Engineer: The target is a gamma-glutamylcyclotransferase AIG2-like domain-containing protein from Bacillota: MIKHVFVYGTLMSGLANHHVLKPYIKAIEPAKTAGRIYHLPYGYPAYCDDDGNGEVTGELVELKDIDQALVSLDQLEDYFGPGCANNLYDRIVRPVIAADGRIVDAYIYAWHDRESLAVLGELVPGGDWREYIRNVSAPPWRLG

The starting antibody Fv, numbered sequentially along each chain, is: VH: QVQLQESGPGLVAPSQSLSITCTVSGFPLTSKVLNWVRQPPGKGLEWLGMILVGGDTRYNSALKSRLSISKDNSKSQVFLKMNSLHTDDTARYYCARMGSTGLEYWGQGTTVTVSS VL: DIVLTQSPASLSASVGETVTITCRASGNINILLAWYQQKQGKSPQLLVYYAKRLLDGVPSRFSGSGSGTQYSLKINSLQPDDFGSYYCQHFKNSLTFGGGTKLEIK

Co-folded model of the target and the binder:
């Protein structure tokens, strides 16, 4: 059924948690979806799906061994199931647009408590967290 | 599955340094923020500092000049170092993993006594 | 740094009573506040996050409330297991704890 995940943060290729995803990758490609992402004070981002006009840049990953992959990803993201109050992220399904224009339904991990997100984090302009952390790291002068 | 365990020296002399190790399991250190908290005997909780997923640190401003937090992601270990110990640094030292807002998982703590 | 002032510092109550513990912040912390319970000889345990959200497994007789600079933890119908110390902590820009409230059996 759903056999793709969209990643926008530390799970992306070349980033710190990609190793969690790597055993399950059948294919991976650049992609975008609607919404917003925030950079959290903890050093990782949070996706919010409540802005259809926003755009998030990330990667569409086709998974092999989907059940095992989701166990590992759910554990990383502290997703314990639908409606659980202890969820850090919720696993939801969103349409994702690949670079060639294909539209694919994929799992995305969205921040659980959306009401507090703008208080907790900083909006990532343009929705590209990889670009955001490159600029933040290289020019730390503004965030000190 | 999530476990945190502190290991420290027990007894340390004044003016020396304290080193405590928090060993974690059930998650990679690249995914969660770890905190250090202490509690002197019969007193309240005092936040010492935290280490973010990328390695940046934040410290209690009153103790900042004496504290250093670091980690080794590959060994699943977080380290606390405190210099220039006083007898009132005697406390139980905890490591704790941060959730969205709040410290969800705590180690059992390790007692450090600073005494001649 | 934002300072949290907990009141009262200690409180005696009987099983079955309802108690309220307050946490006052020196600046707006925008619901970035947690409550902890610590039983004698044990590690603290998170009860409430985002000022009012209960962790799974926390009894519904606990409730958190507040906004801005004023926050409360209410415990309805105290049980023997509820006696111990309670702490608030904010997450605005440093993560300081309140001074604690010791809840004792009357």
């Amino acid at each position: 059924m759903i056999k793709h995940v969209f990643v926008y943060g530390t799970l992306m290729s070349g980033l710190a948690n990609h190793h969690v995803l790597k055993p399950y990758i059948k294919a991976i490609e650049p992609a975008k979806t609607a919404g917003r992402i925030y950079h959290l004070p903890y050093g990782y981002p949070a996706y919010c799906d409540d802005d259809g006009n926003g755009e998030v840049t990330g990667e569409l990953v086709e998974l092999k061994d989907i059940d095992q992959a989701l166990v590992s990803l759910d554990q990383l993201e502290d997703y314990f199931g639908p409606g659980c109050a202890n969820n850090l992220y919720d696993r939801i399904v969103r349409p994702v647009i690949a670079a060639d224009g294909r539209i694919v339904d994929a799992y995305i991990y969205a921040w659980h408590d959306r009401e507090s997100l703008a208080v907790l984090g900083e909006l990532v302009p343009g929705g590209d967290w990889r670009e955001y952390i490159r600029n933040v790291s290289a020019p730390p002068w503004r965030l000190g | 599955q999530v476990q945190l365990q502190e290991s420290g020296p027990g007894l340390v002399a004044p003016s020396q340094s304290l080193s405590i190790t928090c060993t974690v399991s059930g998650f990679p250190l690249t995914s969660k923020v770890l905190n250090w908290v202490r509690q002197p005997p019969g007193k309240g909780l005092e936040w010492l500092g935290m280490i973010l997923v990328g390695g940046d640190t934040r410290y209690n401003s009153a103790l900042k000049s004496r504290l250093s937090i670091s980690k080794d992601n590959s060994k699943s270990q977080v380290f606390l170092k405190m210099n220039s110990l006083h007898t009132d640094d005697t406390a139980r030292y905890y490591c704790a993993r941060m959730g969205s807002t709040g410290l969800e998982y705590w180690g059992q703590g390790t007692t450090v006594t600073v005494s001649s | 740094d934002i300072v949290l002032t907990q009141s009262p510092a200690s409180l005696s109550a009987s099983v079955g009573e309802t108690v309220t513990i307050t946490c006052r912040a020196s600046g707006n912390i925008n619901i970035l506040l947690a409550w902890y319970q610590q039983k004698q000889g044990k590690s603290p345990q998170l009860l409430v996050y985002y000022a009012k959200r209960l962790l799974d497994g926390v009894p519904s007789r606990f409730s958190g409330s507040g906004s801005g600079t004023q926050y409360s933890l209410k415990i309805n119908s105290l049980q023997p297991d509820d006696f111990g110390s309670y702490y608030c902590q904010h997450f605005k820009n440093s993560l300081t704890f309140g001074g604690g409230t010791k809840l004792e059996i009357k």

Analyst: Every structure and outcome here reflects a prediction of the interface, not a laboratory measurement.

Engineer: Would you expect light Leu55→Met to loosen the binder's hold?

Analyst: No, the predicted hold tightens, and this becomes the incumbent, the design to beat. Leucine in CDR-L2 rests against target Asn86, whereas methionine only grazes it. Neighbouring light Asp56 gains a hydrogen bond to the Asn86 backbone, so the benefit may be indirect.

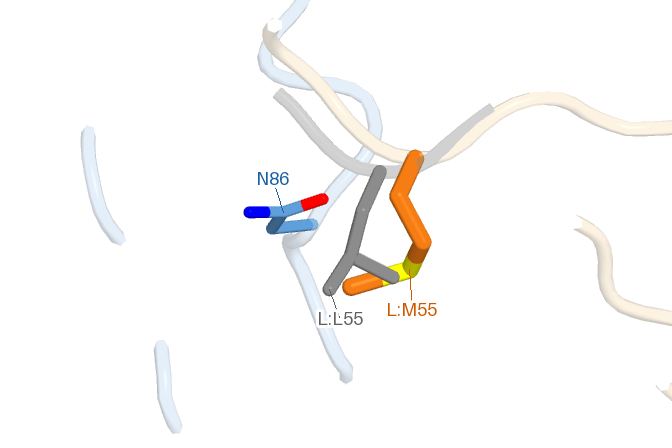
Light Leu55→Met beside target Asn86, with the old side chain gray, the new one orange and target residues blue. These views use one predicted model apiece and draw its polar contacts as dashes; the text follows the consensus of the predictions, so the two can differ.

Engineer: Would heavy Thr30→Ser/Gly54→Ala/Glu104→Gln bind better or worse than the incumbent?

Analyst: About the same in the prediction, so the incumbent stays. In CDR-H1, serine keeps one of threonine's hydrogen bonds to target Asn17 but loses the backbone bond and the packing against target Ala16. Heavy position 54 has no steady contact either way. Glutamine removes a negative charge near target Asp78, but heavy Lys32 loses its salt bridge there. Gains and losses may cancel.

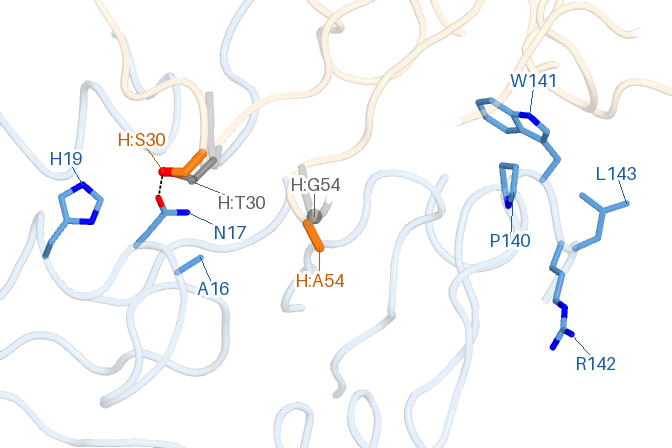
Heavy Thr30→Ser/Gly54→Ala, with target residues including Ala16, Asn17 and Trp141.

Engineer: Is heavy Lys32→Arg predicted to be an improvement?

Analyst: Yes, a large one, and it is carried forward. Both residues, in CDR-H1, hydrogen-bond to the backbone of target Leu76 and form a salt bridge with target Asp78. Arginine's broad guanidinium group may serve both partners more easily. Elsewhere, light Phe91 gains packing against target Pro41 and Tyr42, while heavy Ser31 loses its packing against Leu76.

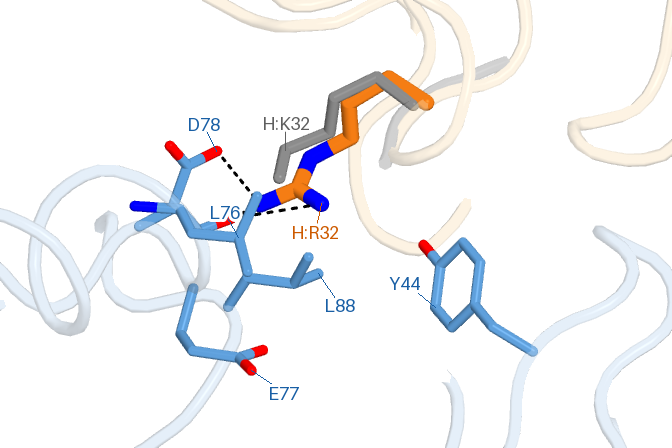
Heavy Lys32→Arg among target Tyr44, Leu76, Glu77, Asp78 and Leu88.

Engineer: Would you expect heavy Asp56→Asn to weaken the hold?

Analyst: Yes, the predicted hold is far weaker, so aspartate stays. In the incumbent, this CDR-H2 residue forms a salt bridge with target Arg142, which neutral asparagine cannot do. That loss may contribute, but the variant cannot be placed reliably on the target.

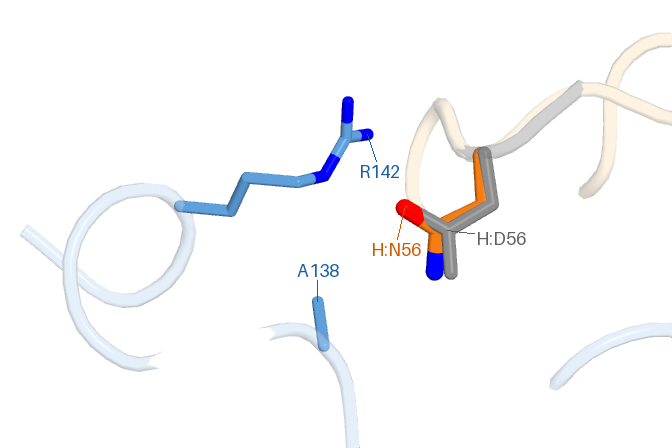
Heavy Asp56→Asn near target Ala138 and Arg142, with the variant laid onto the earlier design's pose.

Engineer: Would heavy Val33→Tyr with light Arg53→Lys/Met55→Tyr bind better or worse?

Analyst: Far worse, as modelled, and none is kept. In the incumbent, heavy Val33 packs against target Tyr42, light Arg53 pairs with target Asp113 and Glu115, and light Met55 lies against target Asn86. The variant has no dependable pose. Either bulky tyrosine might crowd the interface, but this step cannot separate the three substitutions.

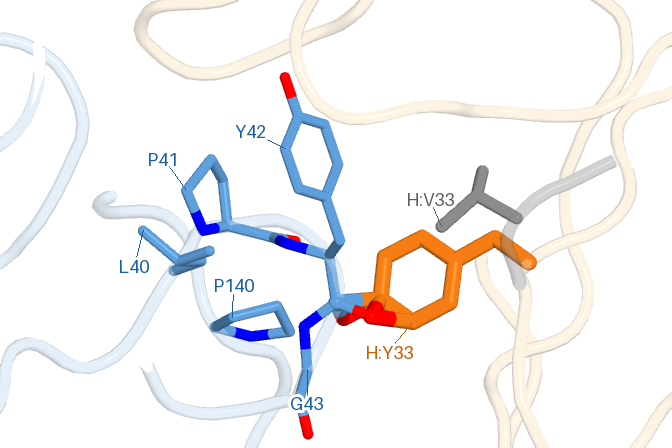
Heavy Val33→Tyr with target Leu40, Pro41, Tyr42, Gly43 and Pro140.

Engineer: Is light Tyr49→His predicted to improve on the incumbent?

Analyst: Yes, and it takes over. This framework tyrosine hydrogen-bonds to target Asp113 and the backbone of target Ala85, while the smaller histidine only brushes Asp113. Light Arg53 also trades its salt bridge with target Glu115 for a hydrogen bond to target His112. These contacts do not readily explain the gain.

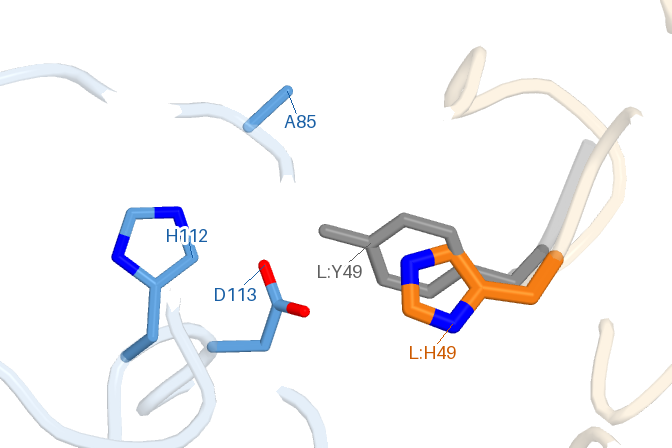
Light Tyr49→His beside target Ala85, His112 and Asp113.

Engineer: Should heavy Leu52→Thr loosen the binder's grip?

Analyst: Yes, the computed grip loosens greatly, so leucine remains. Both side chains pack against target Tyr42 from CDR-H2. Light Asn93 gains contact with target Leu143, and light Arg53 loses its bond to target His112. A shorter, more polar side chain may cover the aromatic surface less well.

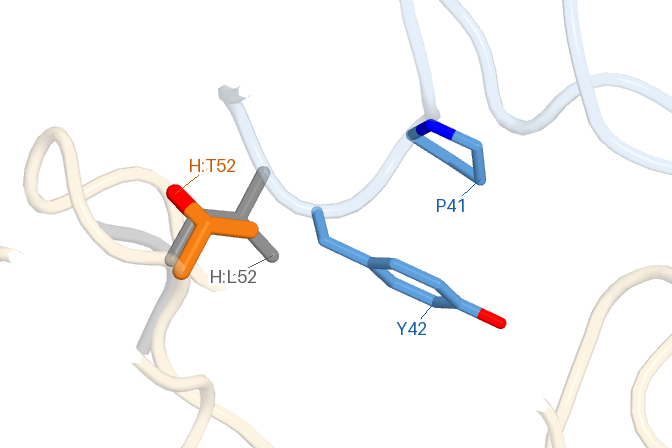
Heavy Leu52→Thr beside target Pro41 and Tyr42.

Engineer: On the present incumbent, would heavy Asp56→Asn bind better or worse?

Analyst: Far worse again in the prediction, and it is dropped. Here aspartate has no steady target contact, while asparagine packs against and hydrogen-bonds to target Glu122 in a different pose. A lost salt bridge therefore cannot explain both results. The negative charge may help favor the original orientation.

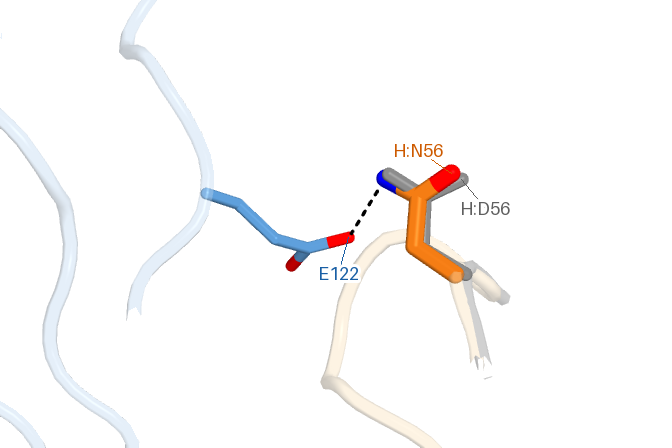
Heavy Asp56→Asn near target Glu122, with the old binder laid onto the new pose.

Engineer: Does heavy Gly99→Val come out as an improvement?

Analyst: No, it is a large predicted setback, and glycine stays. Glycine in CDR-H3 lightly touches target Tyr42, Tyr44 and Leu88, and valine skims target Tyr44, Asp78 and Leu88. Heavy Met98 gains packing against target Trp141, and light Arg53 switches from target His112 back to Glu115. The loop may need glycine's small size or backbone freedom.

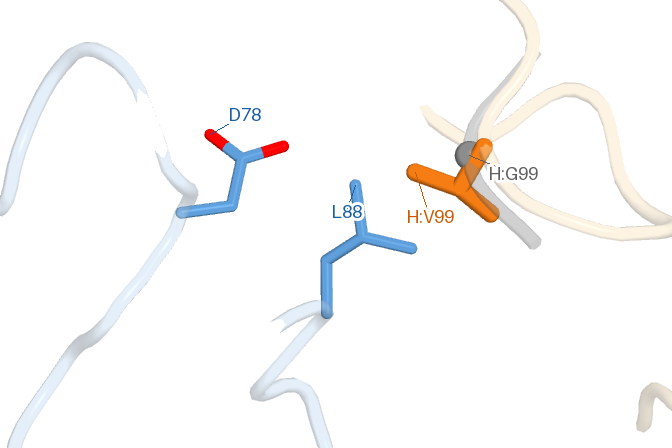
Heavy Gly99→Val beside target Asp78 and Leu88.

Engineer: Would you expect heavy Val53→Thr/Arg58→Asp with light Arg53→Lys to loosen the hold?

Analyst: No, the modelled hold tightens, and all three are carried forward. In CDR-H2, threonine keeps valine's backbone bond with target Tyr42 and its packing against target Tyr44, though not Gly43. It is similar in shape, but its hydroxyl adds a bond to the Tyr42 backbone. Heavy Asp58 grazes target Trp141, where arginine has no steady contact.

Light Lys53 keeps the packing and salt bridge with target Asp113, and exchanges the bond to target His112 for a salt bridge with Glu115. The heavy Gly99 backbone also gains a bond to Tyr44. No single substitution can take the credit.

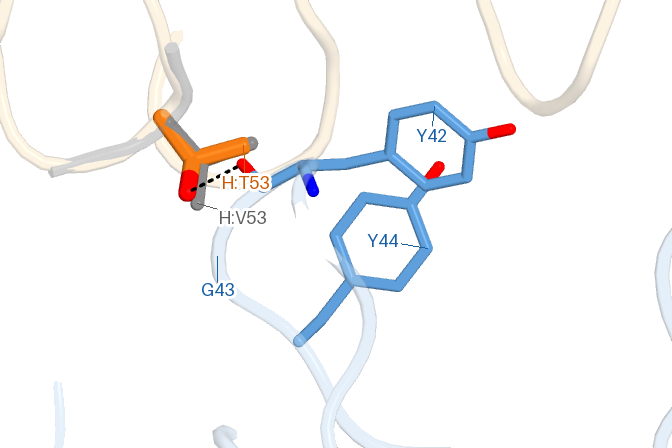
Heavy Val53→Thr with target Tyr42, Gly43 and Tyr44.

Engineer: Would heavy Met98→Gln bind better or worse than that design?

Analyst: Predicted binding is far worse, so methionine is retained. It lies against target Tyr42 and Trp141 from CDR-H3, and no trustworthy pose emerges with glutamine. The two are similar in length, which suggests that these rings favor a nonpolar partner over an amide.

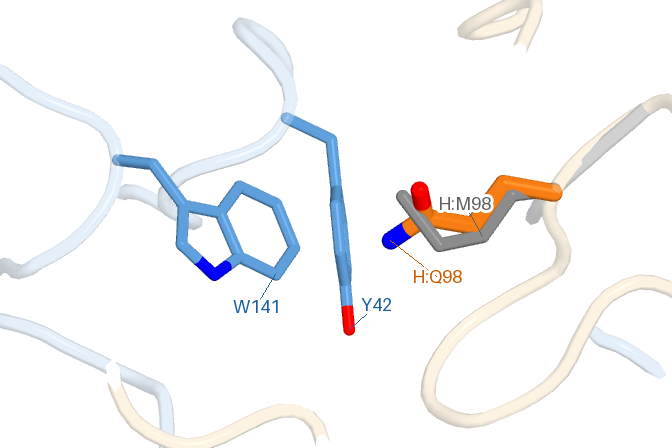
Heavy Met98→Gln near target Tyr42 and Trp141, with the variant laid onto the earlier design's pose.

Engineer: Is heavy Ser31→Ala predicted to be an improvement?

Analyst: No, it is roughly equal, and the incumbent stands. Either residue in CDR-H1 makes only glancing contact with target Asn17, Tyr44 and Leu76, so the hydroxyl appears to contribute little.

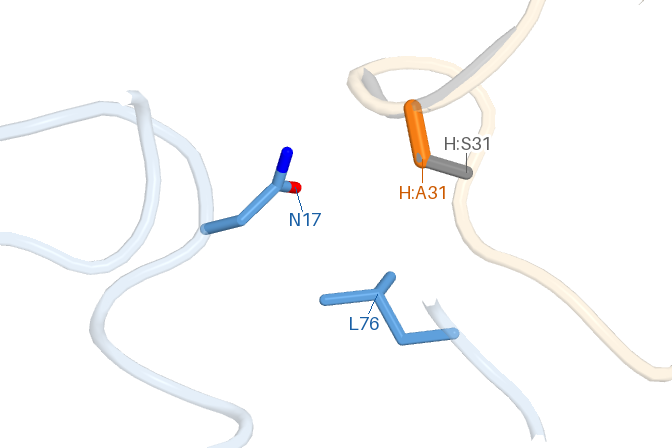
Heavy Ser31→Ala beside target Asn17 and Leu76.

Engineer: Would heavy Arg97→Asn loosen the hold?

Analyst: Yes, severely in the prediction, so it is not adopted. Arginine in CDR-H3 forms a salt bridge with target Asp78, alongside heavy Arg32. Asparagine has neither the charge nor the reach, which may be why the variant has no reliable placement.

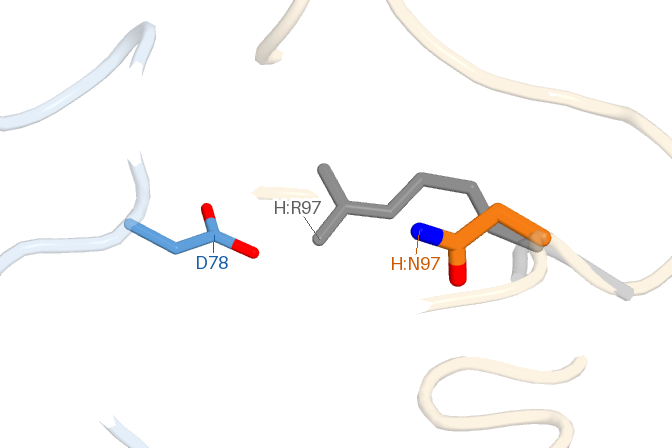
Heavy Arg97→Asn near target Asp78, with the variant laid onto the earlier design's pose.

Engineer: Would heavy Leu52→Thr/Asp56→Asn with light Asn93→Gly bind better or worse?

Analyst: Far worse, as computed, and the incumbent is unchanged. Heavy Leu52 now rests against target Trp141, heavy Asp56 grazes target Ala138, and light Asn93 in CDR-L3 brushes target Trp141 and Arg142. The variant's pose is too uncertain to describe. Each heavy substitution does badly alone in earlier steps, so this says little about the glycine.

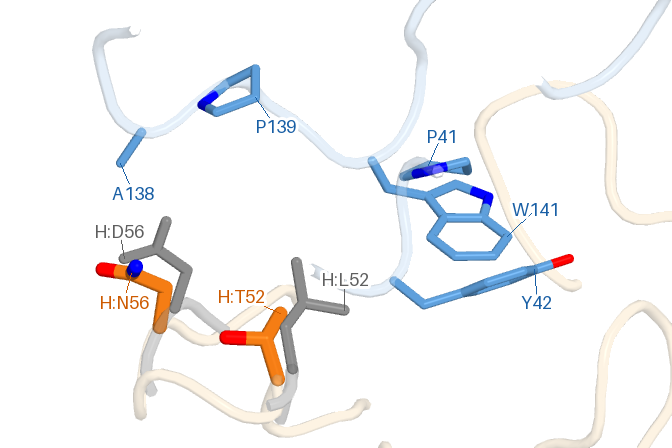
Heavy Leu52→Thr/Asp56→Asn near target Tyr42, Ala138 and Trp141, with the variant laid onto the earlier design's pose.

Engineer: Is heavy Arg97→His expected to improve on the incumbent?

Analyst: No, predicted binding falls sharply, and arginine stays. As with asparagine, no convincing pose emerges. Histidine is shorter and mostly uncharged at neutral pH, so it probably cannot replace the salt bridge to target Asp78.

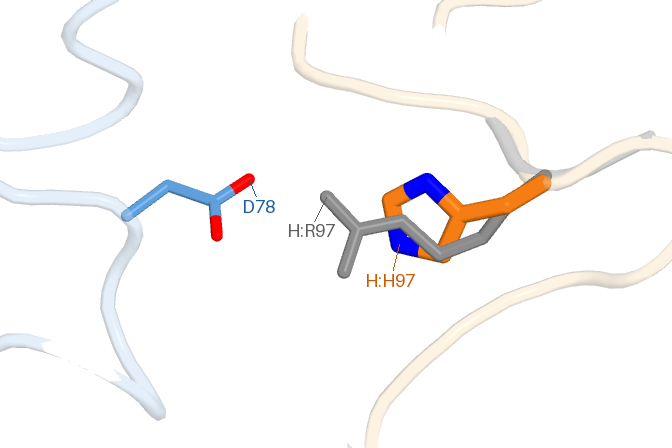
Heavy Arg97→His near target Asp78, with the variant laid onto the earlier design's pose.

Engineer: Would you expect heavy Glu104→Arg to weaken the grip?

Analyst: No, the predicted grip is about the same, and glutamate is kept. This CDR-H3 substitution removes a like charge near target Asp78 and adds packing against target Asn86. However, heavy Arg32 loses its salt bridge to Asp78, heavy Gly99 its bond to target Tyr44, and light Leu32 its packing against target Leu120. Those losses may offset any relief from repulsion.

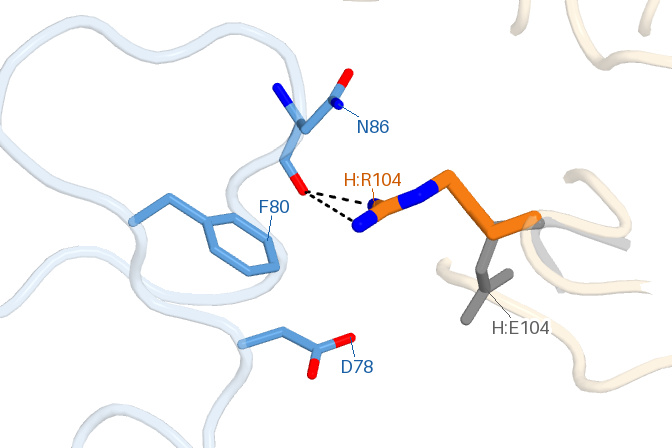
Heavy Glu104→Arg with target Asp78, Phe80 and Asn86.

Engineer: Would heavy Gly99→Ser bind better or worse?

Analyst: Worse in the prediction, so glycine remains. Serine preserves the backbone bond to target Tyr44 and adds packing against target Leu88, while light Met55 loses its packing against target Asn86. Together with the valine result, this suggests that the loop accommodates even a small side chain poorly here.

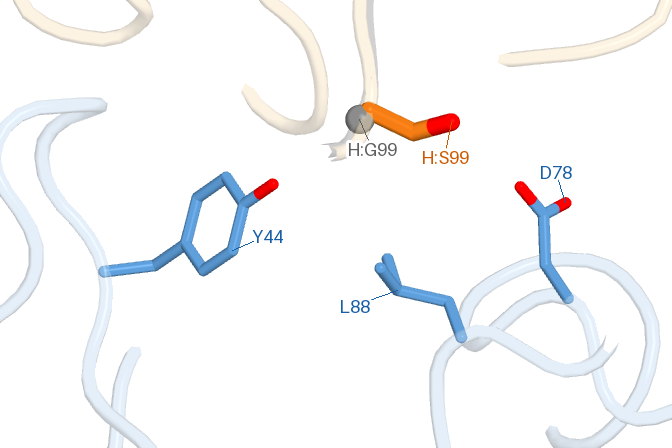
Heavy Gly99→Ser with target Tyr44, Asp78 and Leu88.

Engineer: Which design is best overall?

Analyst: The one carrying heavy Lys32→Arg/Val53→Thr/Arg58→Asp and light Tyr49→His/Arg53→Lys/Leu55→Met. It is predicted to bind far better than the start, with a confidently modelled interface. Its sequence is: VH: QVQLQESGPGLVAPSQSLSITCTVSGFPLTSRVLNWVRQPPGKGLEWLGMILTGGDTDYNSALKSRLSISKDNSKSQVFLKMNSLHTDDTARYYCARMGSTGLEYWGQGTTVTVSS VL: DIVLTQSPASLSASVGETVTITCRASGNINILLAWYQQKQGKSPQLLVHYAKKLMDGVPSRFSGSGSGTQYSLKINSLQPDDFGSYYCQHFKNSLTFGGGTKLEIK

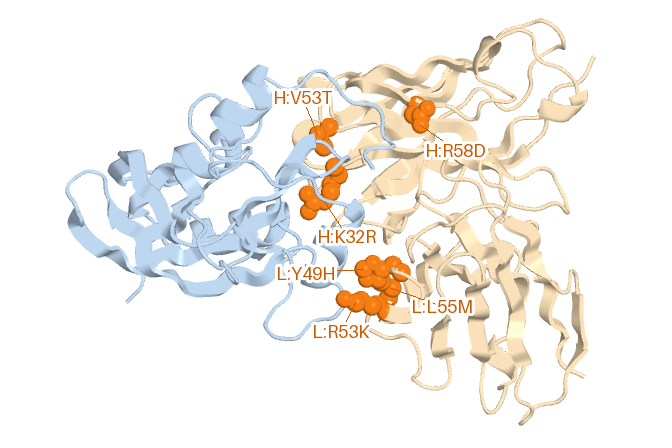
The whole final complex, with the target pale blue, the binder pale orange and side chains that differ from the start as orange spheres.

Engineer: What does this target want from a binder?

Analyst: The predictions favor long, positive side chains around target Asp78, specifically arginine at heavy 32 and 97. Target Tyr42 and Trp141 appear to suit nonpolar partners, particularly heavy Leu52 and Met98, with heavy Val33 alongside. Backbone hydrogen bonds from heavy Thr53, Gly99 and Ser100 engage target Tyr42 and Tyr44.

On the light chain, they favor histidine at 49 and methionine at 55. Light Lys53 meets the acidic target pair Asp113 and Glu115, although its benefit is seen only together with heavy Thr53 and Asp58.

They disfavor polar replacements at heavy 52 and 98, shorter neutral residues at heavy 97, and a side chain at heavy 99. They also favor keeping heavy Asp56 over asparagine, even where it makes little direct contact.